Side-chain swaps in a nanobody against a Bosea N-acetyltransferase domain-containing protein

The target, an N-acetyltransferase domain-containing protein from an unclassified Bosea, or possibly one domain of it: MEDIFEAVRVTSQQAQAAYALMAMANPGLSISDWATYLRRYEKETGQERGLIALYDRRRCIHGIFAYEVAQPLSREATLNVSELASVRLPGTVLIDALMRFANTLAGDLNLPAIALELEPSAVWAQDQVAMEQRGFALERVRMRGRTW

The starting binder, a nanobody (VHH): QVQLQESGGGLVQAGGSLRLSCAASGHTSSTKTMGWFRQAPGKEREFVGAIRVRVGLTSYADSVKDRFTISRDNAKNTVYLEMNNLKPEDTAVYYCAAREGSSLDLSRLEEYDYWGQGTQVTVSS

This is the structural model for those sequences.
């Protein structure tokens, strides 16, 4: 077994442990705002949405991701997986763990497709051949701007 | 081809706790979900909660959501139902169930393929 990471649902029990990584990735995020987000997520989320953390063997969190079942307008039903926070790791170790979770869950939910929304990183975003070998193609680019 | 054996039931006073176990045996590699249901006398069997055993994700009925916790030990093919702050209305026979099929909704008892024999939980006032 080569599972370096375990995927665990993030609930209020994991709120404090997950906050450190969330705060690093989101400067200015208070523990109170994070706790409120988790409560809303737990209240409003059935089987179709959730937050997960990838833990290593030492119980350190390396990534926090949201998943959501979606029915895009012109595409098949999809498990959307969005990065909320992650640490940089060499190679594809984190993405491989994420993909094992996502593929298993998509199968459990009878979803034929997975979409990943990840932070632009040198390893993930710039290694197009590795992503294509995993069966992914770039679908869209999300751009953020300020209102005028 | 999956056999399920519940254990851990018994008599407990209101406010108390119990932990139920469900050991799965046989051809368990195809099991995707294990669930807990309960049936009080004169009532229909109702959903308590379930776990997607391959990913560890849980779902609960609203009536037990803050009091009951489901966990798993995949090495032992066992799931647990930890029941806290028990109330007289929790009195029921508790059943473990397993399903092999994919499903978004884990609460539909007719979609579970295998069932245990049940364990009695009685909560006294």
């Amino acid at each position: 077994m080569e599972d370096i990471f375990e995927a665990v649902r993030v609930t209020s029990q994991q709120a404090q442990a997950a906050y450190a990584l969330m705060a690093m990735a989101n400067p200015g995020l208070s523990i109170s705002d994070w706790a409120t987000y988790l409560r809303r997520y737990e209240k409003e989320t059935g089987q179709e949405r959730g937050l997960i953390a990838l833990y290593d063997r030492r119980r350190c969190i390396h990534g926090i991701f949201a998943y959501e079942v979606a029915q895009p307008l012109s595409r098949e039903a999809t498990l959307n997986v969005s990065e909320l926070a992650s640490v940089r790791l060499p190679g594809t170790v984190l993405i491989d763990a994420l993909m094992r979770f996502a593929n298993t869950l998509a199968g459990d939910l009878n979803l034929p497709a997975i979409a990943l929304e990840l932070e632009p990183s040198a390893v993930w975003a710039q290694d197009q051949v590795a992503m294509e070998q995993r069966g992914f193609a770039l679908e869209r680019v999300r751009m953020r701007g300020r209102t005028w | 081809q999956v056999q399920l054996q519940e254990s851990g039931g018994g008599l407990v006073q209101a406010g108390g706790s119990l932990r139920l176990s469900c050991a799965a045996s046989g051809h368990t590699s195809s099991t995707k979900t294990m669930g807990w249901f309960r049936q009080a006398p004169g009532k229909e069997r109702e959903f308590v909660g379930a776990i997607r055993v391959r990913v560890g994700l849980t779902s609960y009925a609203d009536s037990v959501k803050d009091r009951f916790t489901i966990s798993r030990d995949n090495a032992k093919n066992t799931v647990y139902l930890e029941m806290n702050n028990l109330k007289p209305e929790d009195t029921a026979v508790y059943y473990c169930a397993a399903r092999e099929g994919s499903s978004l909704d884990l609460s539909r008892l007719e979609e579970y393929d295998y069932w245990g024999q049940g364990t009695q939980v009685t909560v006294s006032s």

The site combined a target helix carrying Phe101, Thr104, Leu105, Gly107, Asp108 and Leu109, strand residues including Arg9, Ile52 and Tyr67, and a loop around Gln47. The nanobody met it with two of its three variable loops, CDR2 and CDR3. In CDR2, Arg54 formed a salt bridge with target Asp108 and a hydrogen bond to the backbone of target Thr104. Residues are numbered sequentially along each chain, without an antibody scheme.

Each round made one swap in the working design, meaning the best design up to that point. Every structure, and every gain, loss or lack of change, was estimated by computation rather than measured.

Round 1. In the L104H variant, the predicted interaction with the target was weakened. Leu104, in CDR3, had rested against target Gln47 and Glu48, whereas the histidine variant could not be placed reliably. Even polar residues offer carbon stems to pack against, and leucine may have suited these better than a rigid, polar ring did.

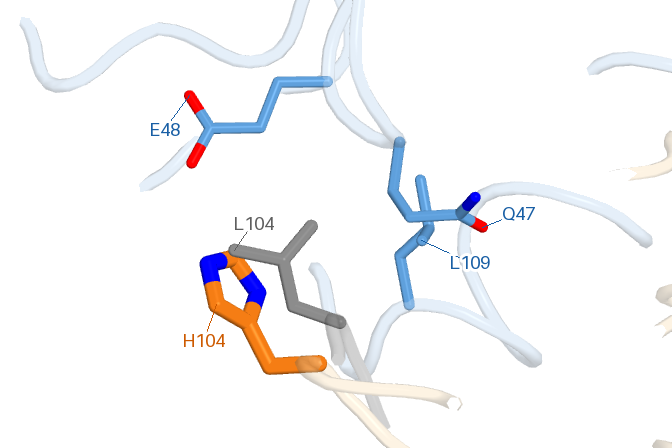
L104H laid onto the earlier design's pose, with the old side chain in gray, the new one in orange, and target Gln47, Glu48 and Leu109 in blue. In every panel, a dashed line is a polar contact in that particular model; the text counts only contacts that most of the models share.

Round 2. If L57D were made, the model indicated, binding would probably be compromised. Leu57 of CDR2 had nestled among target Arg9, Ile52, Tyr67, Phe101 and Leu105. No dependable pose emerged with aspartate. Burying a charge in this largely hydrophobic patch probably cost more than the nearby arginine could repay.

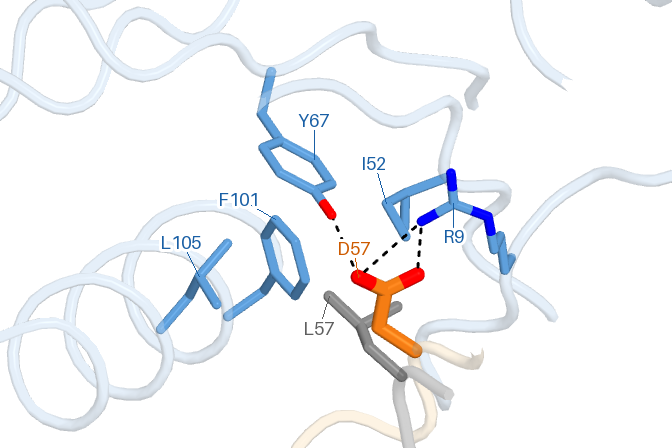
L57D with target Arg9, Ile52, Tyr67, Phe101 and Leu105.

Round 3. The model suggested that R99L enhanced recognition of the target, and the swap entered the working design. Neither arginine nor leucine at this CDR3 position made a lasting target contact, but binder Leu104 gained packing against target Leu109. The benefit may therefore have come indirectly, through the shape of the loop.

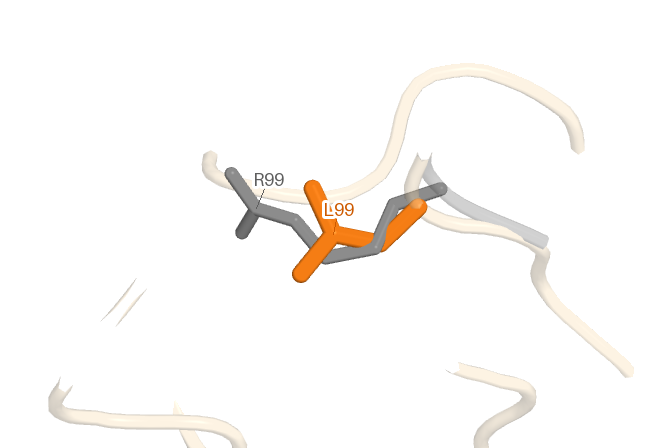
R99L, with no target residue near enough to draw.

Round 4. Against the working design, V55F was predicted to make a far poorer binder. Val55, in CDR2, had lain against Phe101, Thor104 and Leu105 of the target helix, and the variant had no trustworthy placement. Both side chains are hydrophobic, so size was the likely problem: a space that fitted valine may not have admitted a ring.

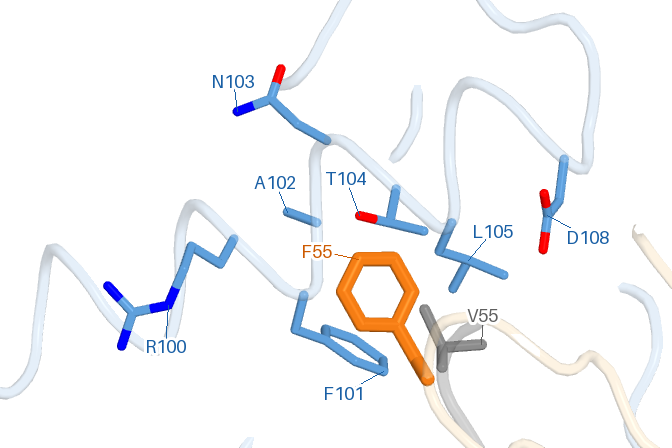
V55F laid onto the earlier design's pose, with target residues including Phe101, Thr104, Leu105 and Asp108.

Round 5. When V53I was introduced, the modelled complex was about as tight as before, and the swap was not kept. Neither residue at this CDR2 position held a steady contact with the target, so the extra carbon apparently had little to act on.

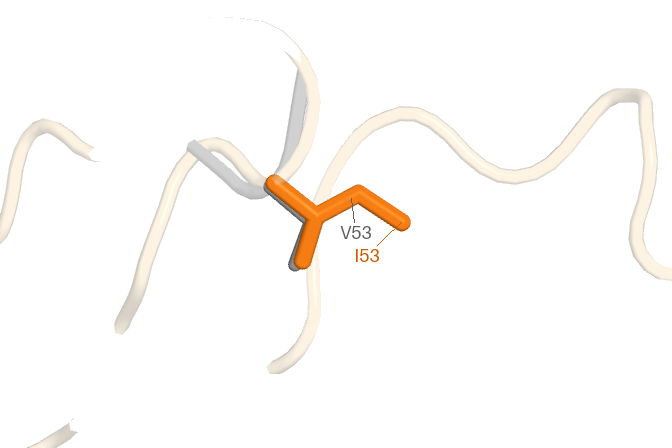
V53I, with no target residue within drawing range.

Round 6. In the M34I variant, the computed interaction was essentially preserved, and the working design retained methionine. This CDR1 position had no consistent target contact before or after, and it seemed to tolerate a branched hydrophobic side chain in place of a flexible one.

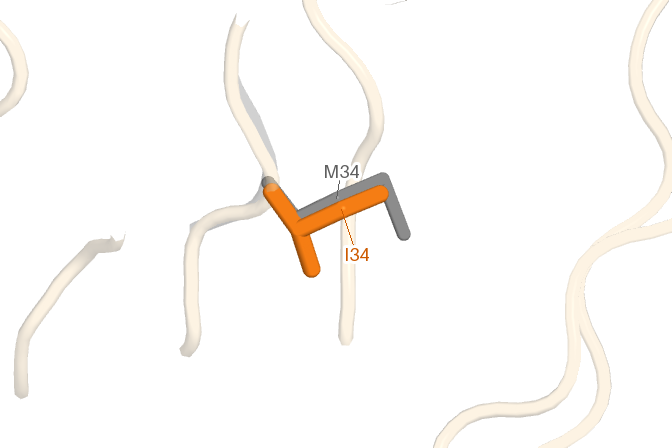
M34I, with no target residue close enough to appear.

Round 7. Making S102Y would probably compromise binding, according to the model. Ser102 of CDR3 had hydrogen-bonded to the backbone of target Gly107 and touched Asp108 and Asn110. Tyrosine instead packed against target Leu109 and Asn110, hydrogen-bonding to the latter. Meanwhile, binder Arg54 lost its bond to the target Thr104 backbone, and binder Ser103 lost its backbone bond with target Asp108. Accommodating the ring seemed to cost more than its new contacts returned.

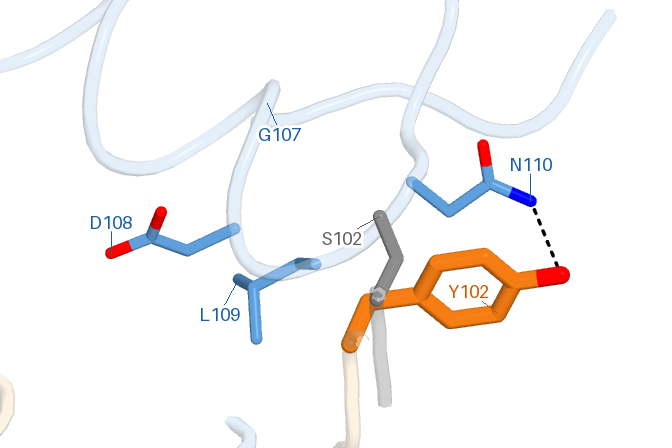
S102Y with target Gly107, Asp108, Leu109 and Asn110.

Round 8. The model suggested that S102G had little effect on recognition, so serine stayed. Glycine only grazed target Gly107, Asp108 and Asn110. However, binder Arg52 gained a hydrogen bond to the target Asp108 backbone, and binder Ser59 gained packing against target Gln47. Either these gains offset the loss, or serine's small size mattered more than its hydroxyl.

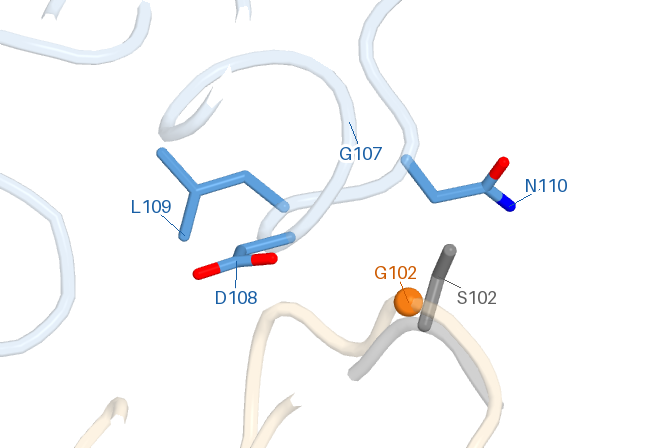
S102G with target Gly107, Asp108, Leu109 and Asn110.

Round 9. Compared with the working design, L57M was predicted to leave a much poorer binder. Leu57 had been in contact with target Arg9, Tyr67, Phe101 and Leu105, and the methionine variant found no convincing pose. Taken with the aspartate result, this implied that hydrophobicity alone was insufficient and that the patch favored leucine's compact, branched shape.

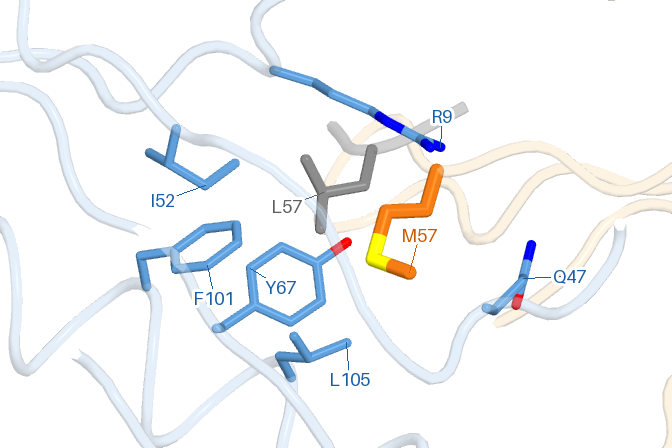
L57M with target Arg9, Gln47, Ile52, Tyr67, Phe101 and Leu105.

Round 10. When S102R was introduced, the predicted complex was weaker. Serine's contacts with target Gly107, Asp108 and Asn110 gave way to an uncertain pose, so there was no evidence that arginine paired with the aspartate. With glycine tolerated and both tyrosine and arginine disfavored, limited room was the simplest reading.

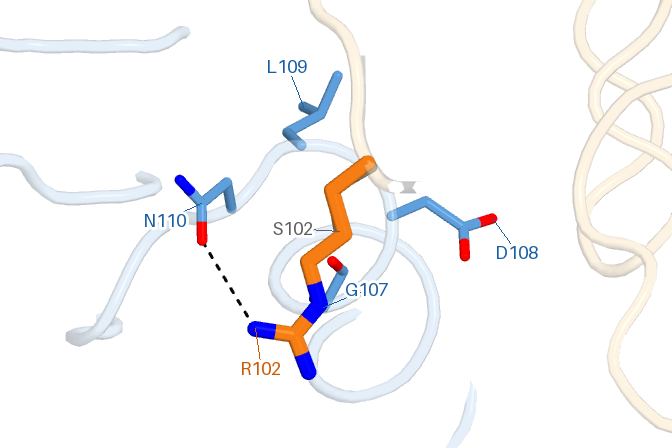
S102R with target Gly107, Asp108, Leu109 and Asn110.

Round 11. In the L106F variant, the modelled interaction was weakened. Both leucine and phenylalanine at this CDR3 position leaned on target Gln47, but other contacts shifted. Binder Ser102 moved its hydrogen bond from the backbone of target Gly107 to that of Asp108, and traded packing against Asn110 for Leu109. Binder Arg54 again lost its bond to target Thr104. The larger ring may have nudged the nanobody out of its earlier fit.

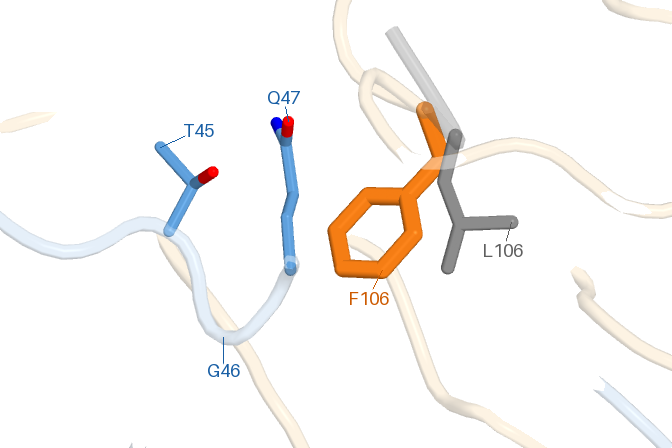
L106F with target Thr45, Gly46 and Gln47.

Round 12. With S107R in place, binding was expected to suffer. Ser107 of CDR3 had only brushed target Gln47, and the arginine variant could not be positioned with confidence. A long, charged side chain may have crowded the target loop, although so faint a contact did not explain the result.

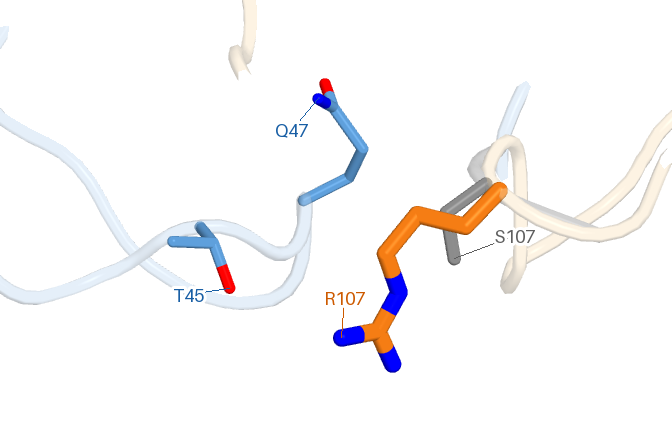
S107R with target Thr45 and Gln47.

Round 13. The model suggested that T58G left recognition about the same, and the swap was not adopted. This CDR2 residue hydrogen-bonded to target Arg9 through its own backbone, which glycine also did. Binder Arg52 gained a bond to the target Asp108 backbone without evident benefit. A main-chain contact can survive removal of the side chain, which probably explained the tolerance.

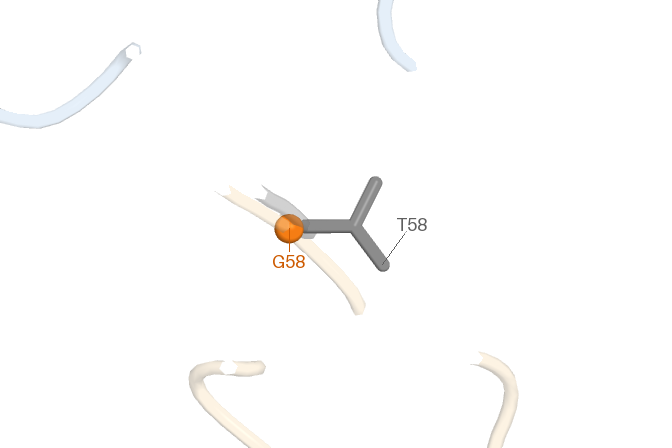
T58G, with no target residue near enough to be shown.

Round 14. Against the working design, S103Y was predicted to give a poorer binder. Ser103 of CDR3 had shared a backbone-to-backbone hydrogen bond with target Asp108, while tyrosine scarcely reached Asp108 and Leu109. Binder Ser102 picked up contacts with those two residues, but binder Arg54 lost its bond to target Thr104, and binder Leu106 came off target Gln47. Here a bulky side chain appeared to displace the main chain that had made the contact.

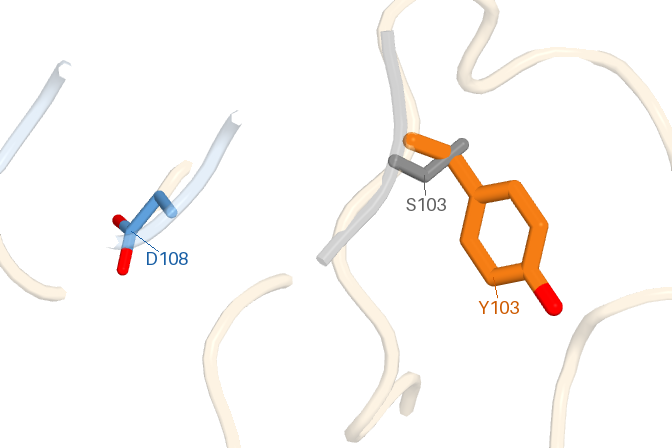
S103Y with target Asp108.

Round 15. When R52F was introduced, the computed complex was tighter, and the swap joined R99L in the working design. Arg52 of CDR2 had by then been contacting only target Leu109, whereas phenylalanine packed against Gln47, Leu105, Asp108 and Leu109. A flat, nonpolar ring plausibly covered the two leucines better than a charged group could. Elsewhere, binder Lys32 gained a hydrogen bond to the target Gly107 backbone, and binder Leu57 and Ser102 gained packing against target Ile52 and Leu109, respectively. The gains apparently outweighed the loss of the hydrogen bonds from binder Ser102 and Ser103, and of binder Leu104's contact with target Leu109.

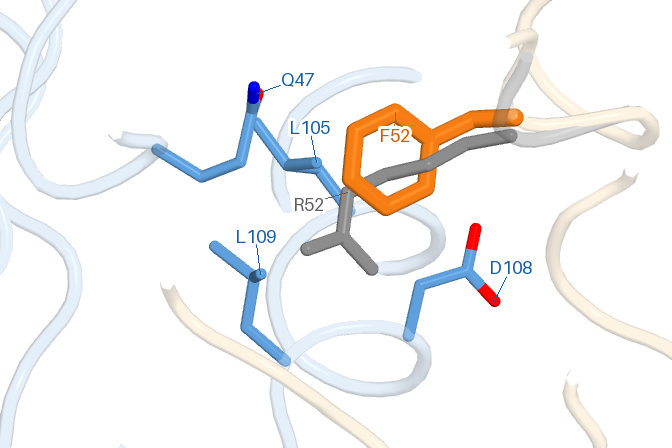
R52F with target Gln47, Leu105, Asp108 and Leu109.

Round 16. In the T33V variant, the predicted interaction was strengthened, and the swap was kept. Valine replaced a hydroxyl with a methyl group at a CDR1 position that had no stable target contact in either form. Binder Asp62, in the framework, gained a salt bridge with target Lys43, while binder Lys32 lost its bond to target Gly107. A subtle change in how the nanobody sat was possible, but the contacts did not establish a cause.

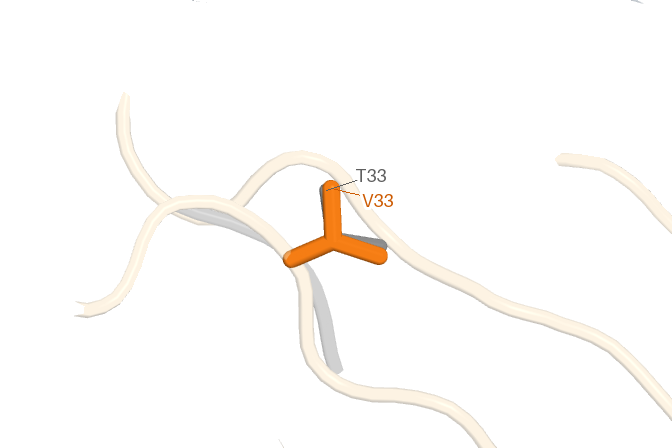
T33V, with no target residue close enough to draw.

The best design overall carried R99L, R52F and T33V: QVQLQESGGGLVQAGGSLRLSCAASGHTSSTKVMGWFRQAPGKEREFVGAIFVRVGLTSYADSVKDRFTISRDNAKNTVYLEMNNLKPEDTAVYYCAALEGSSLDLSRLEEYDYWGQGTQVTVSS

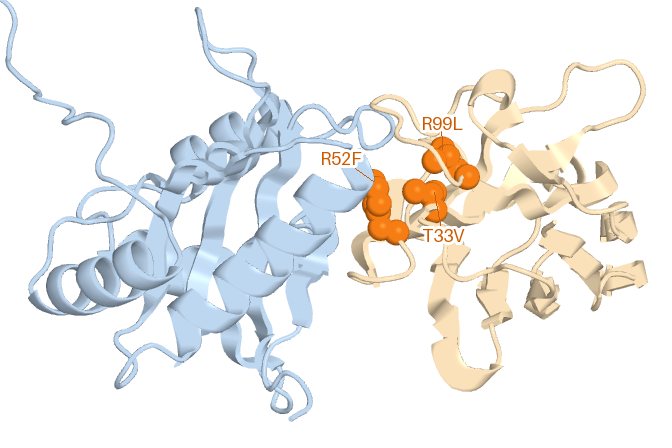
The whole final complex, with the target in pale blue, the binder in pale orange, and side chains that differ from the start as orange spheres.

This design was predicted to bind far better than the starting nanobody, although its modelled interface was only moderately certain. Framework residues took part alongside the loops: binder Phe47, Tyr60, Asp62 and Lys65 engaged the target stretch from Glu42 to Thr45, with Asp62 and Lys65 forming salt bridges to Lys43 and Glu44.

For this target, the predictions favored a closely fitted hydrophobic CDR2, with an aromatic ring at binder position 52, a small valine at 55 against the helix, and a branched leucine at 57 against target Arg9 and Ile52. Beside them, binder Arg54 held target Asp108 and Thr104. It was never swapped, but its bond to Thr104 disappeared in three variants predicted to bind less well. In CDR3, the predictions favored leucines at 104 and 106 against target Gln47 and small residues at 102, 103 and 107. Away from direct contact, they favored nonpolar Val33 and Leu99. The changes they advised against were a charge or a flexible methionine at 57, histidine at 104, and bulky replacements at 55, 102, 103, 106 or 107.